Designing a nanobody against a bacterial HMA domain

The target was a bacterial protein containing an HMA (heavy-metal-associated) domain, and the binder was a 125-residue nanobody.

Target sequence: MIQFQVEGMSCNHCVGAITRAVQGVDPAARVTADVPAQSVKVDSGADVQALRAAIEEAGYPVKSAA

Starting nanobody: QVQLVESGGGVVQPGRSLRLSCAASGSIGIVDLVGWYRQAPGKQRELVASIEIFRGRINYADSVKGRFTISRDNSKNTMYLQMNSLKPEDTAVYYCYALILRPLSPSIIEGQTYWGQGTQVTVSS

Predicted complex (target, then binder):
Amino acid sequence: MIQFQVEGMSCNHCVGAITRAVQGVDPAARVTADVPAQSVKVDSGADVQALRAAIEEAGYPVKSAA
Amino acid sequence: QVQLVESGGGVVQPGRSLRLSCAASGSIGIVDLVGWYRQAPGKQRELVASIEIFRGRINYADSVKGRFTISRDNSKNTMYLQMNSLKPEDTAVYYCYALILRPLSPSIIEGQTYWGQGTQVTVSS
Repeated sequence: MIQFQVEGMSCNHCVGAITRAVQGVDPAARVTADVPAQSVKVDSGADVQALRAAIEEAGYPVKSAA
Repeated sequence: QVQLVESGGGVVQPGRSLRLSCAASGSIGIVDLVGWYRQAPGKQRELVASIEIFRGRINYADSVKGRFTISRDNSKNTMYLQMNSLKPEDTAVYYCYALILRPLSPSIIEGQTYWGQGTQVTVSS
């Protein structure tokens, strides 16, 4: 389980975009987002830097990853 | 849970057409994206066509532009892929998929992709 703090996640459709980006790296990944908190939890065995890069490429800068 | 069922695959000669259907059932949340992927033996799964529901944008792989048309019947939870001018390189298992957003609480949204079991399309002379 990896938790990302992101920027620009302003609506539920942003969760869709982030989910597509993450699943481009790991098709089995599960994504849960807290839109007010700007946080994204990813349940995946994929490399954290690959997931981060995918989220940023989708338009959501990543402030931190834990 | 969401279940996706494809139909309409088969064996056809080059230049012919097929229409695939994908029916969705179960506890359907908010549909964000629907589409078709395909996978040929020994190759990675590739996008064929998709519809972004909220913006209405339709995307096609370059290899199918002008030959394939994706559409959706909102009243029946069904989407279609019309495949015209089929070529041997279109041979693959075709999967429908849907990206579903599910509100778990007022602030928490789950995004999950669901896949069908696949339908075989074979184009050969």

Numbering is sequential along each chain, not an antibody scheme. The site on the target comprised a helix face from Asn12 to Gln23, a loop from Pro27 to Ala29, a strand from Arg30 to Asp34, and a helical turn from Val35 to Ala37. All structures and binding outcomes here came from computation, and none was measured.

At the start, the binder's CDR3 ran alongside the target's strand, making backbone hydrogen bonds from Ser107, Ile109 and Gly111, and also touched the helix. CDR1 and CDR2 met the helix at Arg20 and His13. Each step applied swaps to the parent, the best design so far, and they were kept only if the prediction improved.

Following F54Y/Q112Y, the complex was predicted to be more stable. In CDR3, Gln112 had only grazed the target's Thr19, whereas Tyr112 lay against Ala29 and Arg30, plausibly because a flat ring suits a methyl group and an arginine's long side chain. In CDR2, Tyr54 rested on the target's His13 as Phe54 had. The clearer new contacts were at 112, though neither swap was tested alone. Both entered the parent.

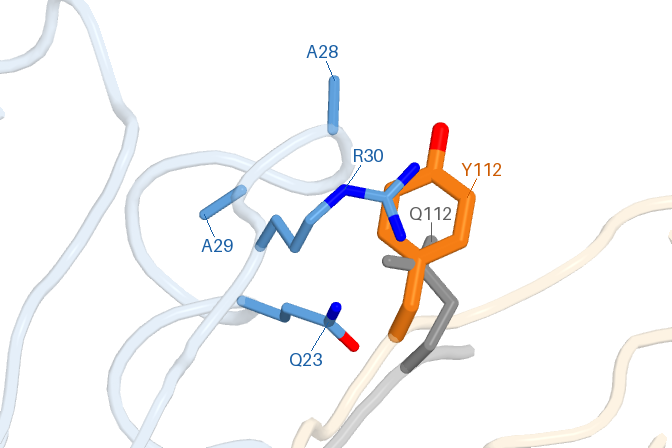
Q112Y near the target's Ala29 and Arg30, with the old side chain gray, the new one orange and target residues blue. In every panel, a dashed line is a polar contact in that particular model; the text goes by what most predictions agree on, which may be fewer bonds.

In terms of predicted binding, Y54F/Y112H was a step backward. Phe54 still met the target's His13, but the smaller His112 hardly reached Arg30 and left Ala29, and the binder's Glu110 stopped packing against Arg30. With 54 merely restored, this suggested that the larger ring at 112 was useful.

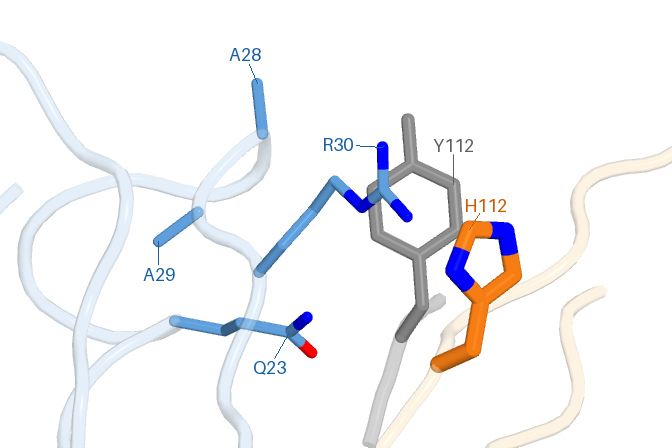
Y112H beside the target's Ala29 and Arg30.

With L99M/I108Y/G111K/T113A in CDR3, affinity was expected to fall sharply. The complex could not be modelled reliably, so no new contacts could be read. In the parent, these positions touched the target's Thr19 and Arg20, Asp34, Val31 and Gln23, respectively. A lysine may not have fitted where glycine bonded to the Val31 backbone, but any of the four swaps could have contributed.

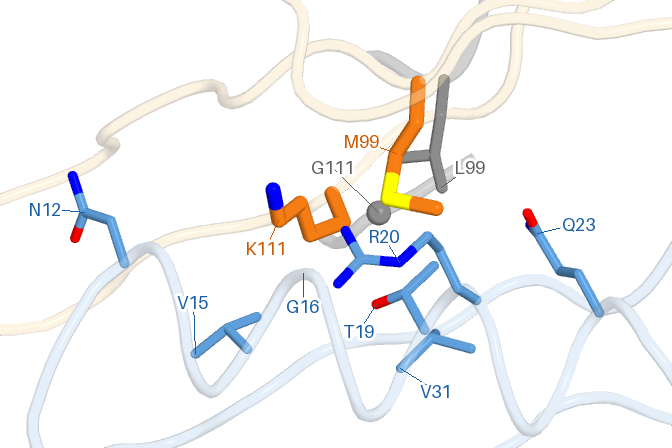
G111K and L99M with the target's Thr19, Arg20 and Val31.

After D32Y/P103Y, the modelled complex was more stable. In CDR1, Asp32 had touched the target's Gly16 and formed a salt bridge with Arg20. Tyr32 gave up that bridge but spread over His13, Gly16 and Ala17, hydrogen bonding to the Ala17 backbone. Small helix residues probably left room for a ring to lie close. In CDR3, Tyr103 bonded to the target's Asn12, where proline had made no lasting contact. Both swaps were kept.

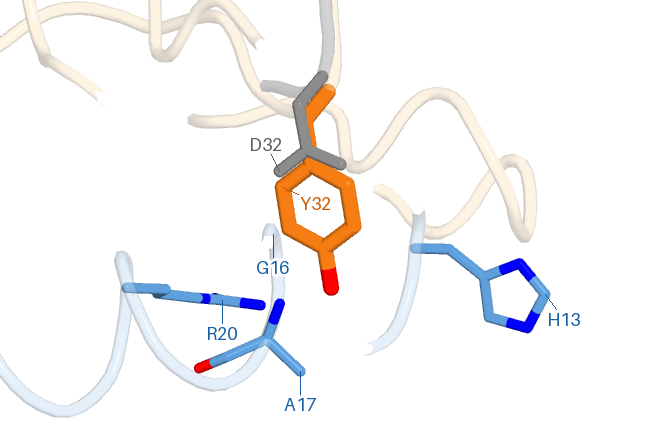
D32Y with the target's His13, Gly16, Ala17 and Arg20.

For predicted binding, E52Q/T113S was a setback. In the parent, Glu52 of CDR2 formed a salt bridge with the target's Arg20, while neutral Gln52 found no stable contact. Ser113 preserved the hydrogen bond to the target's Gln23. The likelier cost was leaving Arg20 without an acidic partner.

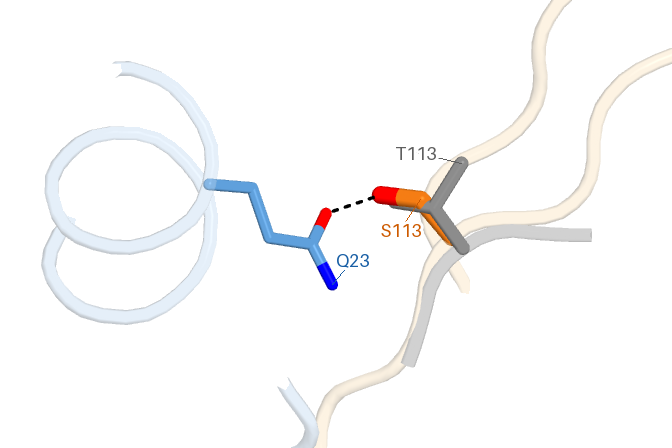
T113S beside the target's Gln23.

Carrying I30L/E110R, the binder was expected to lose affinity. Leu30 in CDR1 made fuller contact with the target's Asn12 than isoleucine had. However, Arg110 replaced a salt bridge to the target's Arg30 with a pairing of positive charges, and the binder's Tyr112 came away from Ala29 and Arg30. Repulsion was a reasonable explanation.

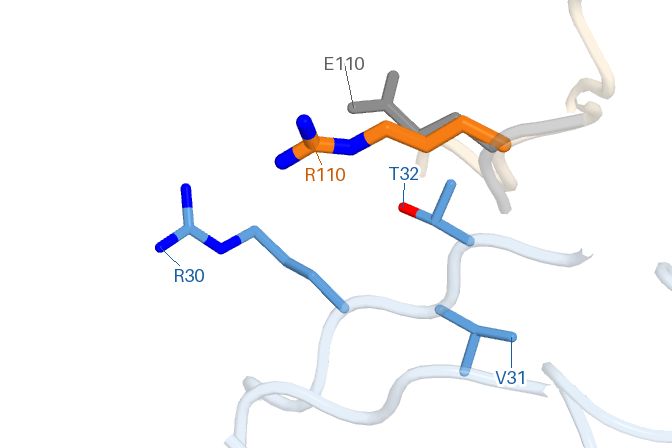
E110R with the target's Arg30, Val31 and Thr32.

Following Y32N/S50W/S107H/I109F, the complex was predicted to be far less stable, and no dependable binding mode emerged. The swaps removed the ring on the target's helix and enlarged Ser50, which had just brushed Arg20. They also put rings at two CDR3 positions that bonded to the backbone of the target's Val35 and Ala33. Lost packing and crowding were both possible.

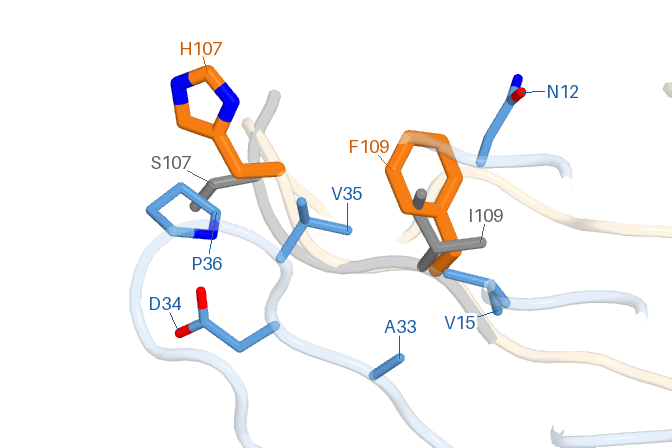
I109F and S107H with the target's Val15, Ala33, Val35 and Pro36.

In computed binding, S107P/T113Y was a large step backward. Pro107 still touched the target's Pro36 but lost the backbone hydrogen bond to Val35, consistent with proline having no amide hydrogen. Tyr113 leaned against the target's Gln23 instead of bonding to it. Hydrogen bonds were thus lost at both ends of this CDR3 stretch.

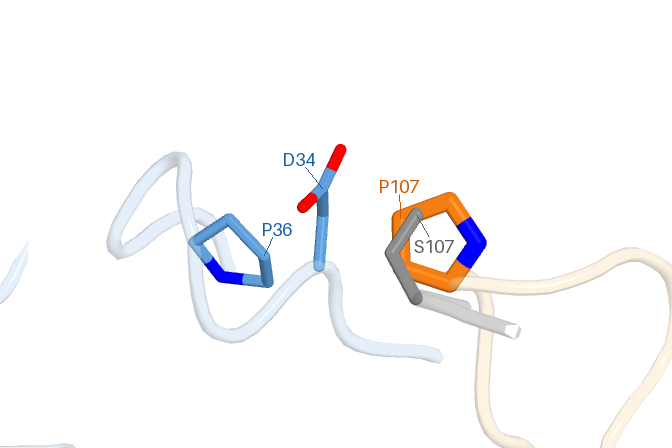
S107P near the target's Asp34 and Pro36.

With I30E/Y54F, predicted affinity dropped steeply. Glu30 lost isoleucine's faint contact with the target's Asn12, and Phe54 stayed on His13. Elsewhere, the binder's Leu101 left Asn12 and Gly16, and Tyr32 lost its bond to Ala17. The direct contacts did not explain so large a drop, although Ile30 may have helped support the neighbouring loops.

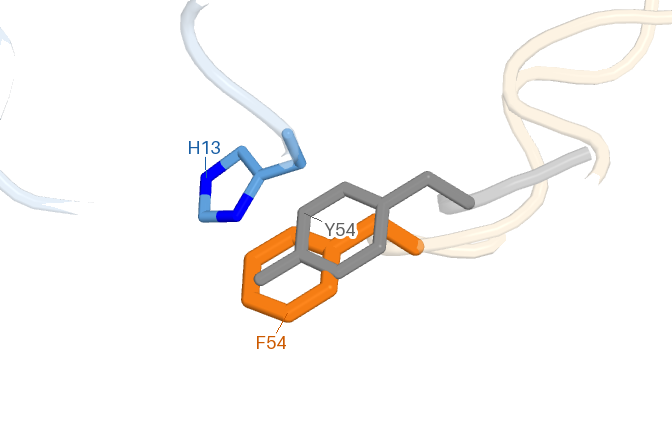
Y54F beside the target's His13.

After L99Q/L101I, the modelled complex was much less stable, with no trustworthy placement of the binder. These CDR3 leucines had covered the target's helix, Leu99 at Thr19 and Arg20, and Leu101 at Asn12, Val15 and Gly16. Making one polar and moving the other's branch point may have spoiled a close hydrophobic fit.

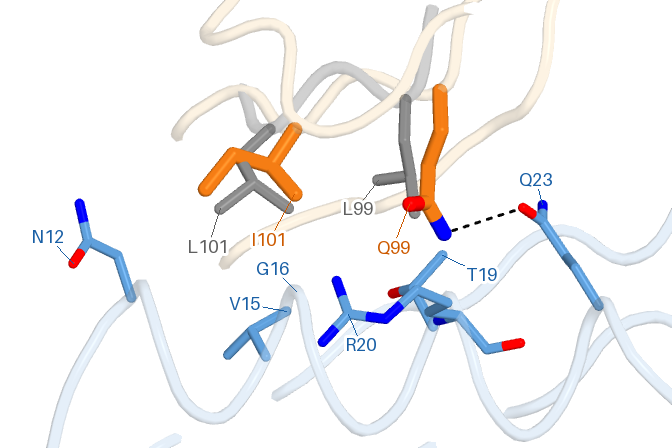
L99Q and L101I with the target's Asn12, Val15, Gly16, Thr19 and Arg20.

As for predicted binding, G111R/Y112D was a major setback, and the binder's position was too uncertain to interpret. Aspartate removed the ring that had lain on the target's Ala29 and Arg30. Arginine, like lysine earlier, added a long charged chain at 111, where space beside the target was probably tight, though neither substitution was isolated.

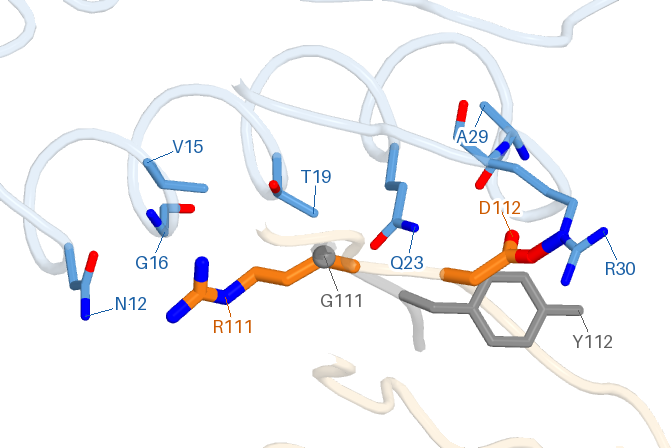
G111R and Y112D with the target's Val15, Thr19, Ala29 and Arg30.

Carrying Y103F/E110D, the binder was expected to bind much more weakly. Phe103 touched the target's Asn12 but lacked the hydroxyl to bond with it. Asp110 retained both packing and the salt bridge with Arg30, while the binder's Tyr112 lost Ala29 and Tyr32 lost its Ala17 bond. The missing hydroxyl or shorter acid may have shifted the fit, but the contacts only partly explained the size of the loss.

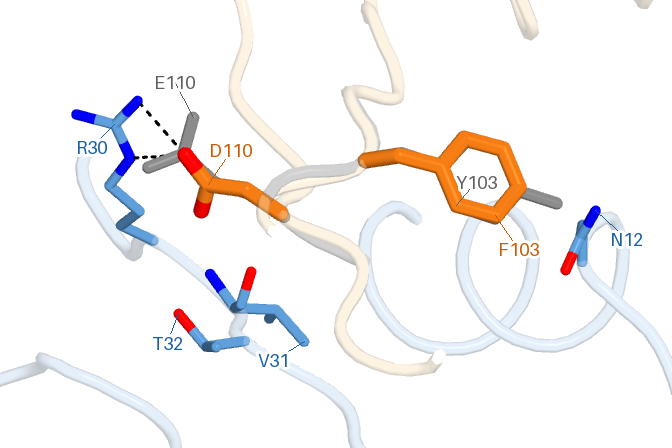
E110D and Y103F with the target's Arg30 and Asn12.

Following Y32L/T113R, the computed complex was far less stable. Leu32 reached only the target's Gly16, giving up His13 and Ala17, and the binder's adjacent Leu33 came off Arg20. Arg113 still bonded to the target's Gln23 and also lay against it. Reduced coverage of the helix looked the likelier cause.

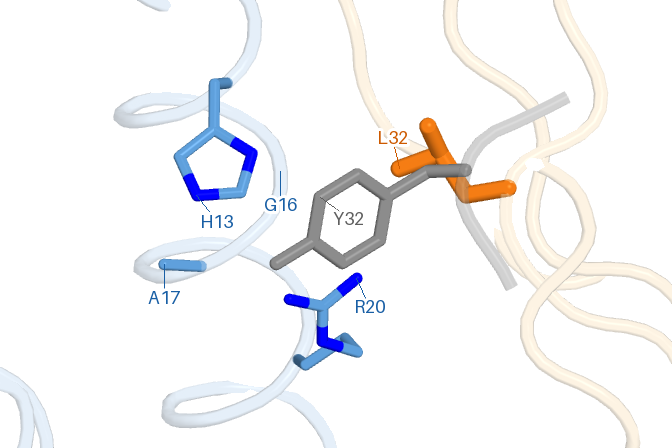
Y32L with the target's His13, Gly16, Ala17 and Arg20.

In terms of modelled binding, I30D/I108T lost ground. Asp30 had no persistent contact, and, as with glutamate there, the binder's Leu101 left the target's Asn12 and Gly16. The smaller, more polar Thr108 gave up packing on the target's Asp34 and only skimmed Thr32 and Ala33. Either change could have loosened the interface.

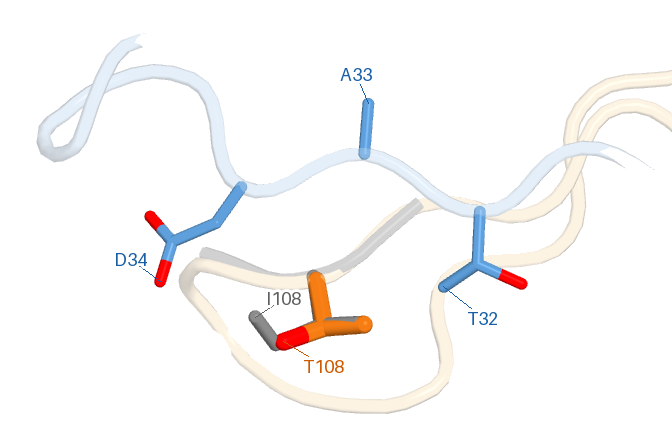
I108T with the target's Thr32, Ala33 and Asp34.

With I108V/I109Y, affinity was predicted to fall substantially. Val108 stayed on the target's Asp34, and Tyr109 kept isoleucine's contacts with Asn12, Val15 and the Ala33 backbone while adding Val35. Yet the binder's Tyr32 and Tyr103 lost their hydrogen bonds, and Tyr112 left Ala29. A bulky ring between helix and strand may have displaced the rest of the binder.

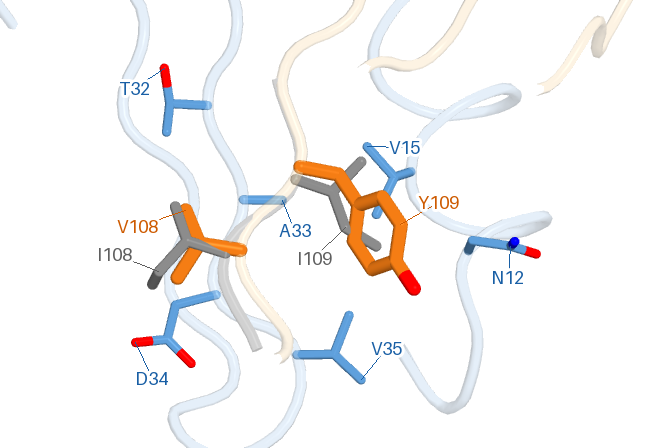
I109Y and I108V with the target's Asn12, Val15, Ala33, Asp34 and Val35.

After Y54L/L104D, the complex was predicted to be much less stable and could not be modelled with confidence. Leu54 removed the aromatic partner of the target's His13, and Asp104 put a charge in CDR3 where leucine had lightly touched the target's Thr32. Their effects could not be separated.

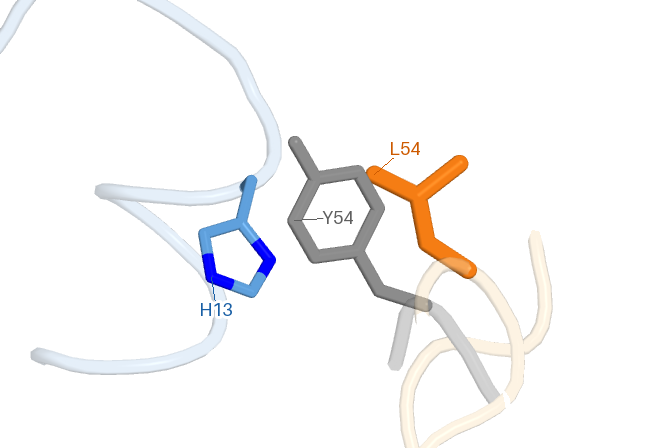
Y54L beside the target's His13.

For predicted binding, L33D/E52Q/S107R/T113S was an improvement. Asp33 formed a salt bridge with the target's Arg20, where leucine had only packed, and Gln52 now rested against that arginine. Arg107 lost the backbone bond to the target's Val35 but kept Pro36 and gained packing and a salt bridge with Asp34. Ser113 held the bond to Gln23, and the binder's Tyr32 moved its hydrogen bond from the Ala17 backbone to that of His13. Since E52Q/T113S alone had been unfavorable, the gain evidently depended on L33D, S107R or both, perhaps with Asp33 taking over the role of Glu52. All four swaps were kept.

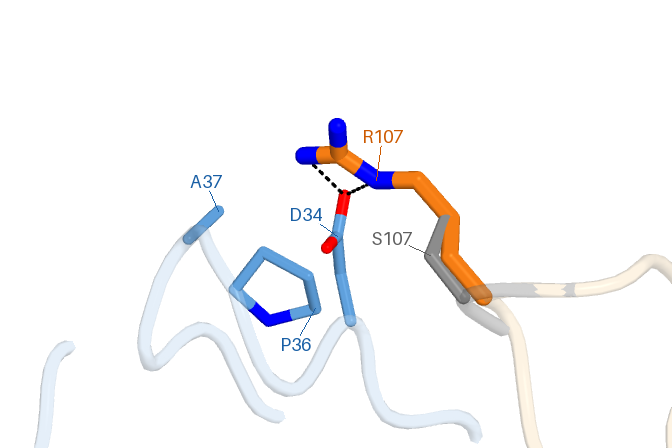
S107R with the target's Asp34, Pro36 and Ala37.

This design, carrying D32Y/L33D/E52Q/F54Y/P103Y/S107R/Q112Y/T113S, was the best overall. It was predicted to bind far better than the starting nanobody, with a confidently modelled interface.

Final nanobody: QVQLVESGGGVVQPGRSLRLSCAASGSIGIVYDVGWYRQAPGKQRELVASIQIYRGRINYADSVKGRFTISRDNSKNTMYLQMNSLKPEDTAVYYCYALILRYLSPRIIEGYSYWGQGTQVTVSS

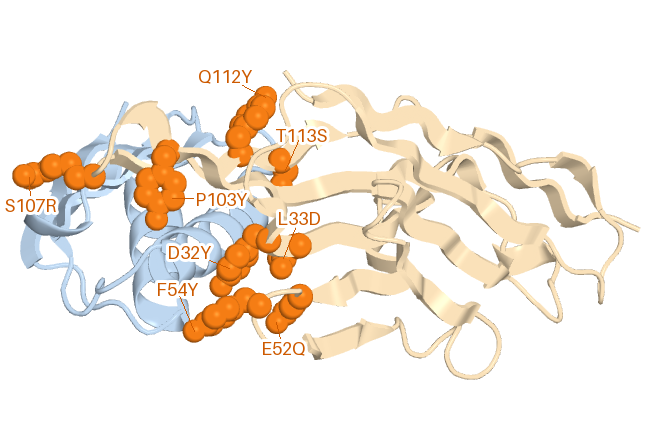
The whole final complex, with the target pale blue, the binder pale orange and side chains that differ from the start as orange spheres.

The predictions favored a CDR3 paired with the target's strand through the backbones of Ile109 and Gly111, with Leu99, Leu101 and Ile109 covering the helix and Ile108 against Asp34. They favored tyrosines at binder position 32 over His13 and Gly16, at 54 against His13, and at 112 over Ala29 and Arg30. Tyr103 also belonged to the favored designs, although its Asn12 bond was not a feature of the final model. Charges were best matched, with an acid at 33 or 52 for the target's Arg20, glutamate at 110 for Arg30, and arginine at 107 for Asp34. A small hydroxyl side chain at 113 suited Gln23.

The cautions are inferences, because swaps always came in groups. The predictions argued against long charged side chains at binder position 111, rings at 109, proline at 107, acids at 30, positive charge at 110, smaller residues replacing the tyrosines, changes to Leu99 and Leu101, and leaving the target's Arg20 without an acidic partner.